User: The target is a DUF2147 domain-containing protein from Sphingomonadales: MRPSLAGAAAALALSAQATAADPSVAGTWITADRSAVVRIAECGASLCGTVVQVLATGSDVPRNDARNPNAALRARPLVGVRVLSGFSARGNQWSGGTAYDPKSGNSYRATLALAPGGRLKVTGCVLIVCRSQCWTRS

The starting antibody Fv, numbered sequentially along each chain, is: VH: EVQLVESGGGLVQPGGSLRLSCAASGFTFRNYVMNWVRQAPGKGLEWVSWIIQVLDDIYYADSVKGRFTISRDNAKNSLSLQMNSLRDEDTAVYYCARSDIFKERGGMDVWGQGTTVTVSS VL: DIQMTQSPSSVSASVGDRVTITCRASQGISSYLAWYQQKPGKAPKFLIYAASTLHSGVPSRFSGSGSGTDFTLTISSLQPEDFATYYCLQGYSKPLTFGGGTKVEIK

The predicted pose of the binder on its target:
């Protein structure tokens, strides 16, 4: 599964018709709080999301993954950090994945789905409790 | 070694207050939902409350709503239960227990040894 | 609130016996069920989650089954260390609720 395949390929017609086979959630997205740009793309048999730009400004904005629970990872730059991993297609959404928030150091189970207006609905769950946020295309 | 250790139990009169603490060690505390569960003498287990800090979700059993306040401090690896307006039926051993935030159906996998609260005139 | 009804409330059994404990939910809870073992004066010990998945280190003589409303914990050959009280817990909806417990006693 590839972003280019998702973005362009060929239809409807069957294969060409397979524009429906493109991973509609691929591409670059601005997070709900507008702090970062995340690129979602294939990573092996699943989808992953990586920080490609930090949008937050200010002298106190960290450039590193400073709140990571693993101390060995705290010095790594935020650009390049994988914040979405392990998503597989399931019906009309991408599920089974994990989201990592570098601002808090927290991780949680997540699903991805397109929402009206070309937005990406990112739903995080802990046990039976879920919260959703929408990202916008970059 | 994964450990949870409760403290703060004791004897208190009806209408009084106590604050229980639970010290966590040996695991990444922020990756766990924290629960309080109690057991009255000779009785079964009763879930009291949980705190899911990642989602700002706190919930209480009806028997304690408005009287008990759960809180946690991830920097100190500690969980607390402030118990106000205590009643005779609050007499129990109080356990803290953790639930893995990644296991939707995972239950409470590690428990402390418990701390005893006795509410008596 | 979801009520969890355990049966029997107690059972007398001998070492080597097959023991079956049931737990019934007042509404469907899918597989959001855990089983705990508790000995007097001790905290509950985690046995099974997701109705049928054994927790790490739990002996294979323990098994869980069921989905929806009816659940079973089975001890295939009772050992001396298995005399205890067993509780089910539903994790499907808030508040979380335990069954009333089943005491397994030596015959």
């Amino acid at each position: 599964m590839r972003p280019s395949l998702a973005g362009a390929a060929a239809a409807l017609a069957l294969s060409a018709q397979a524009t429906a086979a493109d991973p509609s959630v691929a591409g670059t997205w601005i997070t709900a709080d507008r702090s970062a740009v995340v690129r979602i793309a294939e990573c092996g048999a699943s989808l992953c999301g990586t920080v490609v730009q930090v949008l937050a400004t200010g002298s106190d904005v960290p450039r590193n993954d400073a709140r990571n629970p693993n101390a060995a990872l705290r010095a790594r730059p935020l650009v390049g950090v994988r914040v979405l991993s392990g998503f597989s297609a399931r019906g009309n959404q991408w599920s089974g994945g994990t989201a990592y928030d570098p601002k808090s150091g927290n991780s949680y189970r997540a699903t991805l789905a397109l929402a009206p207006g070309g937005r990406l609905k990112v739903t995080g769950c802990v046990l039976i409790v879920c919260r959703s946020q929408c990202w916008t295309r970059s | 070694e994964v450990q949870l250790v409760e403290s703060g139990g004791g004897l208190v009169q009806p209408g009084g207050s106590l604050r229980l603490s639970c010290a966590a060690s040996g695991f990444t505390f922020r990756n766990y939902v924290m629960n309080w569960v109690r057991q009255a003498p000779g009785k079964g287990l009763e879930w009291v409350s949980w705190i899911i800090q990642v989602l700002d979700d706190i919930y209480y059993a009806d028997s304690v709503k408005g009287r008990f306040t759960i809180s946690r401090d991830n920097a100190k690896n500690s969980l607390s239960l402030q118990m106000n307006s205590l009643r005779d039926e609050d007499t129990a051993v109080y356990y803290c227990a953790r639930s893995d935030i990644f296991k939707e159906r995972g239950g409470m996998d590690v428990w402390g040894q418990g701390t005893t609260v006795t509410v008596s005139s | 609130d979801i009520q969890m009804t355990q049966s029997p409330s107690s059972v007398s059994a001998s070492v080597g016996d097959r023991v079956t404990i049931t737990c019934r939910a007042s509404q469907g809870i899918s597989s959001y069920l855990a089983w705990y073992q508790q000995k007097p004066g001790k905290a509950p010990k985690f046995l099974i989650y997701a109705a049928s998945t054994l927790h790490s280190g739990v002996p294979s003589r323990f098994s869980g089954s069921g989905s929806g409303t009816d659940f079973t914990l089975t001890i295939s050959s009772l050992q001396p260390e298995d005399f205890a009280t067993y509780y089910c817990l539903q994790g499907y909806s808030k508040p979380l609720t335990f069954g009333g417990g089943t005491k397994v006693e030596i015959k």

Model: All structures and binding effects here are computational predictions, not experimental measurements.

User: With H: and L: marking the binder's heavy and light chains, and target residues unprefixed, does H:Glu104→Pro/L:Lys94→Arg reduce the binder's hold?

Model: Yes, the predicted hold is reduced, so the starting design remains the parent sequence. Proline in CDR-H3 touches Arg109 and Leu127 but cannot keep glutamate's salt bridge to Arg109. In CDR-L3, lysine only grazes Ile128 and Val129, while arginine sits near the similarly charged Arg131. Either electrostatic effect could contribute.

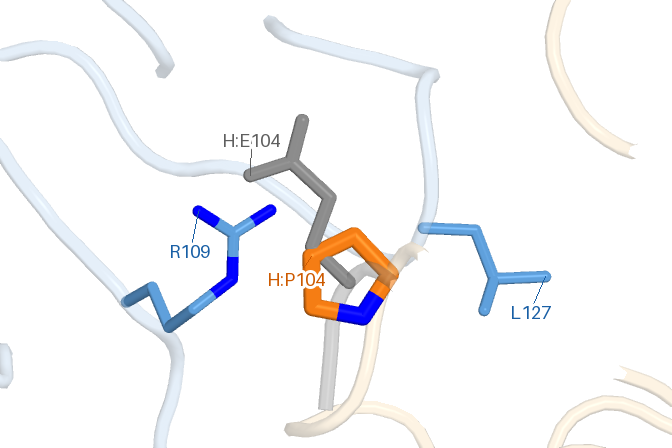
H:Glu104→Pro beside Arg109 and Leu127, with the old side chain gray, the new one orange and target residues blue. Dashes in these pictures mark polar contacts in a single prediction; the text goes by what most predictions agree on, which may be fewer bonds.

User: Determine whether binding rises after H:Val54→Gln/H:Arg105→Lys.

Model: Yes, predicted binding rises, and this becomes the parent sequence. In CDR-H2, glutamine keeps valine's contacts with Asn106 and Tyr108, reaches Val126, and hydrogen-bonds through its backbone to Tyr108. Next door, H:Gln53 gains a hydrogen bond to Asn106 and H:Leu55 meets Tyr108. Neither residue at H:105 steadily touches the target, which suggests glutamine matters more, though this step cannot separate them.

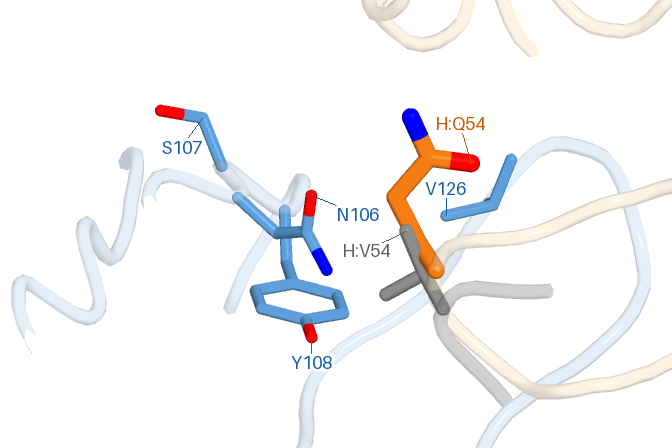
H:Val54→Gln with Asn106, Ser107, Tyr108 and Val126.

User: How would H:Gln54→Pro change the interaction?

Model: It is expected to weaken it, so glutamine stays. Proline preserves the Asn106 and Tyr108 contacts, including the backbone hydrogen bond, but misses Val126. The H:Gln53 bond to Asn106 also disappears, perhaps because proline constrains the loop.

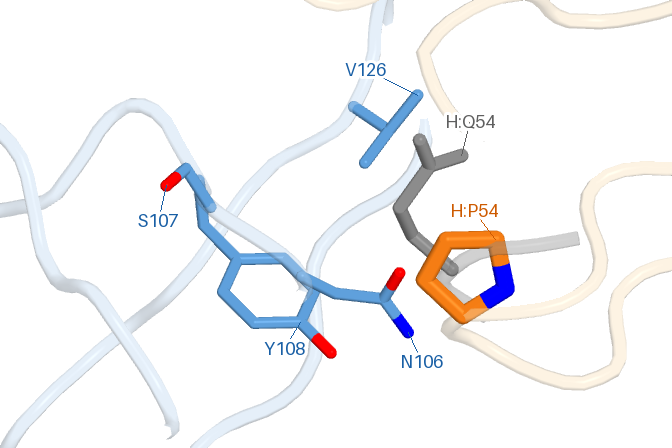
H:Gln54→Pro with Asn106, Ser107, Tyr108 and Val126.

User: Evaluate L:Gly91→Ser: better binder, worse binder, or equivalent?

Model: A better predicted binder, and the change is kept. This CDR-L3 position only brushes Ile128 either way, so its own contacts don't explain the gain. H:Glu104 now meets Leu127, which may reflect an indirect effect on CDR-H3.

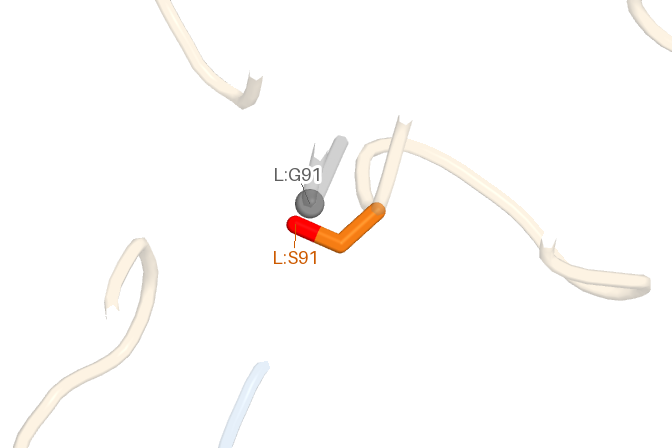
A close-up of L:Gly91→Ser.

User: If the parent sequence acquires L:Tyr92→His, which direction would binding move?

Model: Probably nowhere; the prediction is about flat, and tyrosine stays. Both rings merely skim Ile128 from CDR-L3, leaving little to gain or lose.

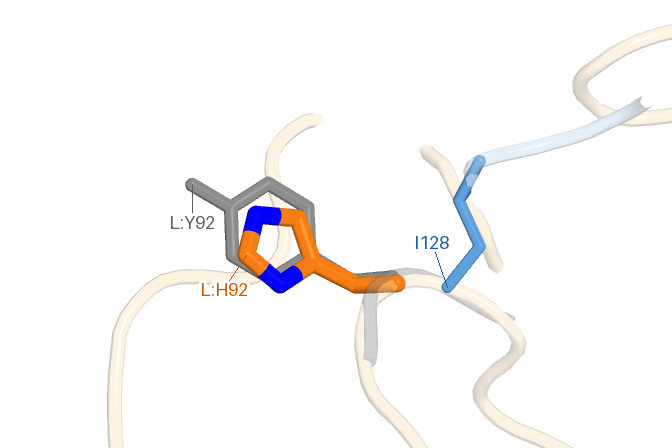
L:Tyr92→His near Ile128.

User: Does H:Gln54→Val loosen the hold on the target?

Model: Yes, the modelled hold loosens, and the change is dropped. Valine touches Asn106 and Val126 but loses both the packing and the backbone hydrogen bond with Tyr108. The H:Gln53 bond to Asn106 goes again. With H:Lys105 still present, this reversal isolates glutamine's contribution.

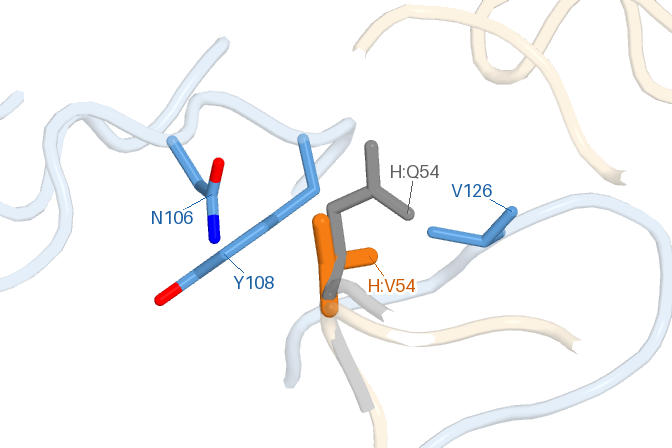
H:Gln54→Val with Asn106, Tyr108 and Val126.

User: Determine whether binding rises after H:Trp50→Leu/H:Leu55→Gln.

Model: No, predicted binding falls sharply, and the parent sequence stands. Before the change, H:Trp50 covers Leu127, Ile128 and Val129, while H:Leu55 lies against Tyr108, Val126, Val129 and Arg131. The variant cannot be placed reliably, so its contacts are unknown. Shrinking one CDR-H2 side chain and making another polar plausibly spoils the hydrophobic fit.

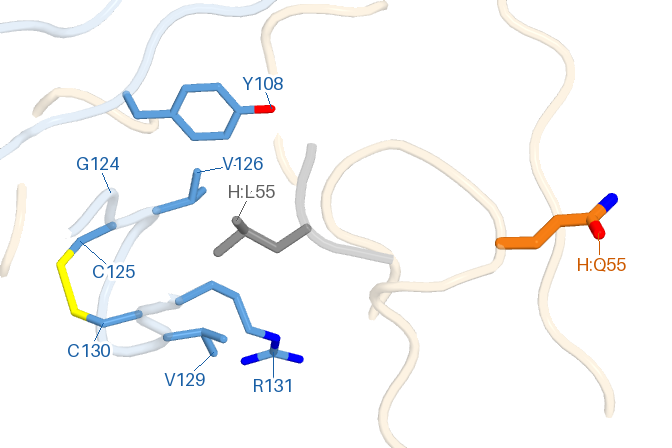
H:Leu55→Gln overlaid on the parent's pose, with Tyr108, Val126, Val129 and Arg131 among the residues drawn.

User: How would L:Tyr32→Trp/L:Tyr92→Met change the interaction?

Model: It is predicted to change little, so neither is adopted. The larger ring in CDR-L1 adds Leu127 to its Ile128 contact, while methionine, like tyrosine, hardly reaches Ile128. Elsewhere, H:Ser99 gains Leu127, but H:Glu104 loses it and H:Trp50 loses Ile128. Gains and losses may cancel.

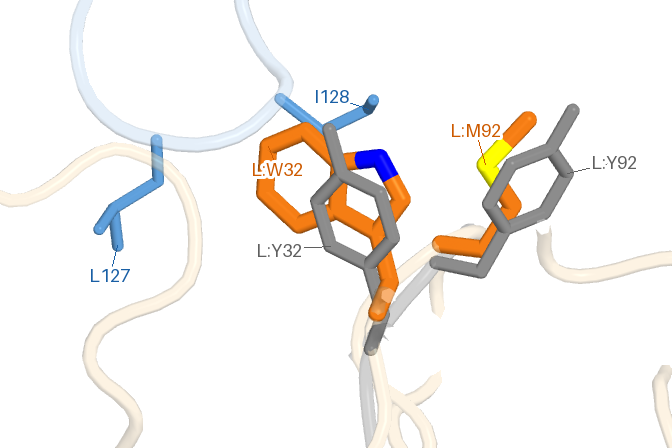
L:Tyr32→Trp/L:Tyr92→Met beside Leu127 and Ile128.

User: Evaluate L:His55→Tyr: better, worse, or equivalent?

Model: About equivalent in predicted binding, so histidine stays. Neither side chain at this CDR-L2 position makes lasting contact with the target.

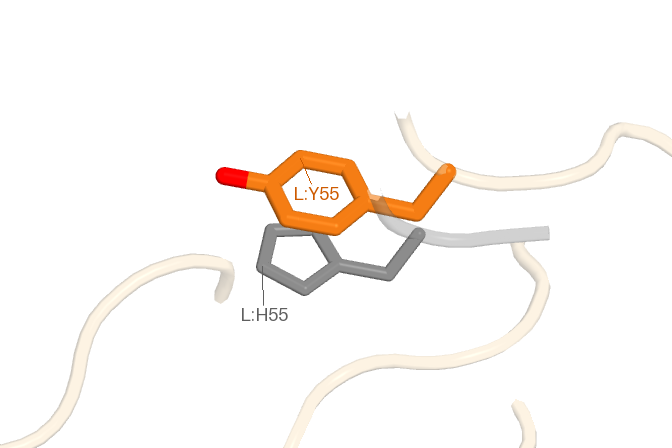
A close-up of L:His55→Tyr.

User: Suppose the parent sequence acquires H:Ile101→Ala/L:Tyr92→Arg. Which way would binding move?

Model: Upward, by prediction, and both changes carry forward. In CDR-H3, isoleucine's contact with Val126 gives way to a backbone-to-backbone hydrogen bond between alanine and Leu127, and H:Phe102 gains contact with Tyr108. A smaller side chain may let the main chains approach. L:Arg92 only grazes Ile128, as tyrosine does, but its share is not isolated.

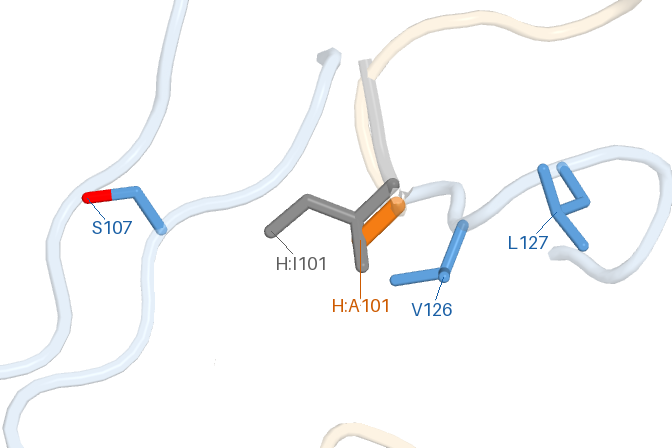
H:Ile101→Ala with Ser107, Val126 and Leu127.

User: Does H:Val33→Glu reduce how well the binder holds on?

Model: Yes, the predicted hold is greatly reduced, so valine stays. From CDR-H1, valine rests against Leu127, whereas the glutamate variant has no dependable bound arrangement. The likely cost is putting a charge against a nonpolar side chain.

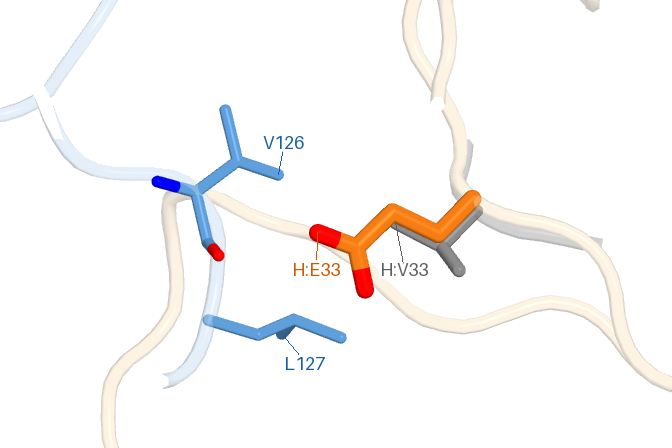
H:Val33→Glu overlaid on the parent's pose, beside Val126 and Leu127.

User: Determine whether binding rises after H:Ile52→Trp/H:Phe102→Thr.

Model: No, computed binding falls steeply, and both are discarded. In CDR-H2, isoleucine sits against Val126 and Val129; tryptophan keeps Val126 but trades Val129 for Asn106, which H:Gln53 and H:Gln54 both release. In CDR-H3, threonine loses phenylalanine's contacts with Thr98, Ser107 and Tyr108. Crowding at one site and lost coverage at the other could both matter.

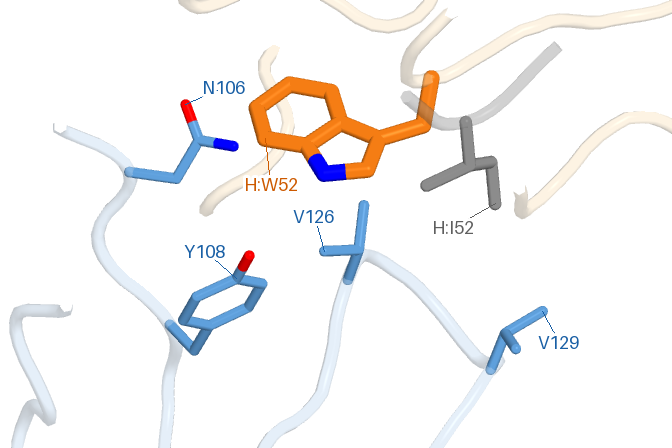
H:Ile52→Trp with Asn106, Tyr108, Val126 and Val129.

User: How would H:Ile52→Tyr alone change the interaction?

Model: It is predicted to weaken it greatly, so isoleucine stays. Tyrosine touches Tyr108 and Val126 and hydrogen-bonds to the Ser107 backbone. Yet it leaves Val129, and H:Gln53 and H:Gln54 again lose their original interactions with Asn106. A bulky ring here seems to disturb its neighbors more than the new bond repays.

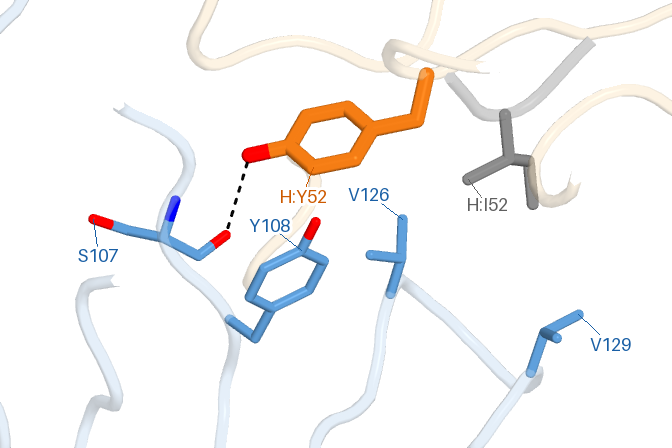
H:Ile52→Tyr with Ser107, Tyr108, Val126 and Val129.

User: Evaluate H:Gln54→Pro/H:Phe102→Tyr: better, worse, or equivalent?

Model: A far worse predicted binder, leaving the parent sequence unchanged. Proline gives up Val126 and the backbone bond to Tyr108. H:Tyr102 hydrogen-bonds to the Ser107 backbone but loses Thr98 and Tyr108. The bonds from H:Gln53 to Asn106 and H:Ala101 to Leu127 also vanish, suggesting both loops are disturbed.

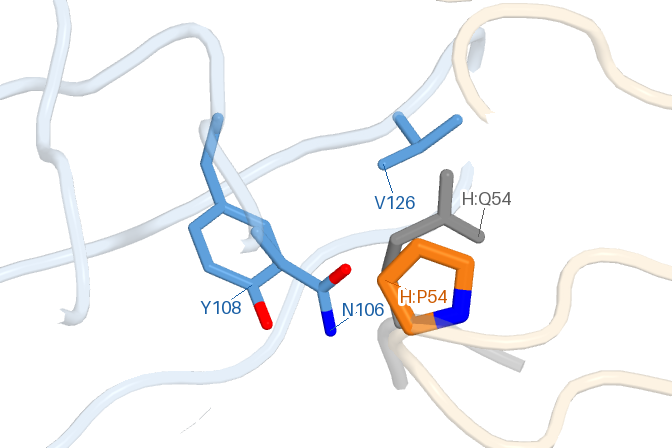
H:Gln54→Pro with Asn106, Tyr108 and Val126.

User: If the parent sequence acquires H:Gln54→Ile/H:Phe102→Leu, where would binding move?

Model: Downward, the prediction says, so neither is kept. Isoleucine touches Asn106 and Tyr108 but lacks glutamine's Val126 contact and backbone bond, and both H:Arg30 and H:Gln53 lose hydrogen bonds to Asn106. Leucine retains Ser107 and Tyr108 but not Thr98. Either change could be responsible.

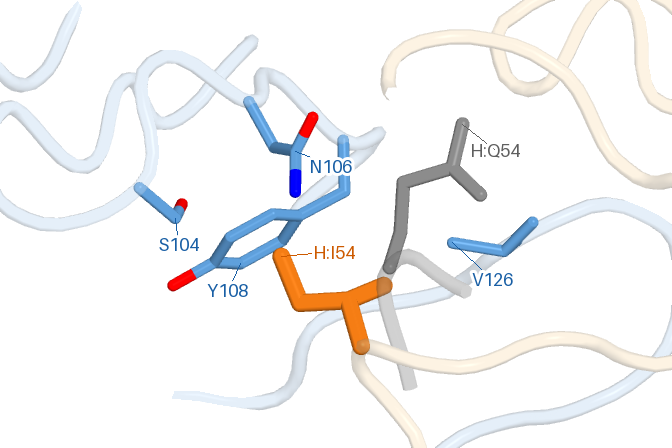
H:Gln54→Ile with Ser104, Asn106, Tyr108 and Val126.

User: Which design is best overall?

Model: The design carrying H:Val54→Gln/H:Ile101→Ala/H:Arg105→Lys/L:Gly91→Ser/L:Tyr92→Arg has a confidently modelled interface and is predicted to bind far better than the start. Its sequence is: VH: EVQLVESGGGLVQPGGSLRLSCAASGFTFRNYVMNWVRQAPGKGLEWVSWIIQQLDDIYYADSVKGRFTISRDNAKNSLSLQMNSLRDEDTAVYYCARSDAFKEKGGMDVWGQGTTVTVSS VL: DIQMTQSPSSVSASVGDRVTITCRASQGISSYLAWYQQKPGKAPKFLIYAASTLHSGVPSRFSGSGSGTDFTLTISSLQPEDFATYYCLQSRSKPLTFGGGTKVEIK

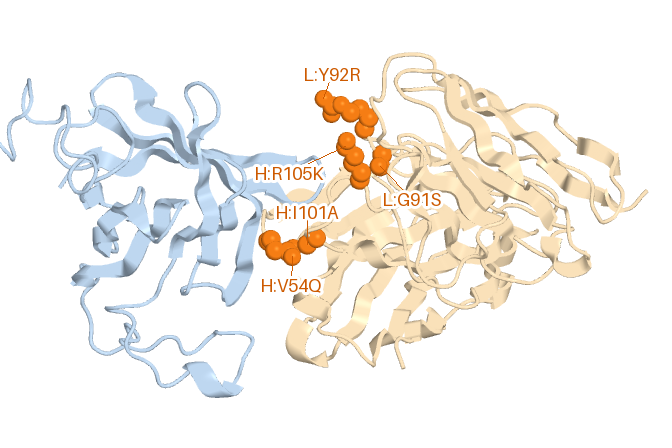
The final complex, with the target pale blue, the binder pale orange and side chains that differ from the start as orange spheres.

User: What does this target want from a binder?

Model: The predictions favor nonpolar cover over the target's Val126 to Val129 stretch, supplied by H:Val33, H:Trp50, H:Ile52, H:Leu55 and the ring of L:Tyr32. Along the Asn106 to Tyr108 strand, they favor H:Gln54, the only residue tried there that accompanies the H:Gln53 bond to Asn106. They also favor keeping the ring of H:Phe102, though it is never changed alone.

The preferred design pairs acidic H:Asp57 and H:Glu104 with Arg131 and Arg109, has a small H:Ala101 whose backbone bonds to Leu127, and includes L:Ser91, which seems to help indirectly. The predictions argue against a negative charge at H:33 and bulky aromatics at H:52. From paired changes, they also caution against thinning the hydrophobic cover at H:50 and H:55, giving up the Arg109 salt bridge, or placing positive charge near Arg131.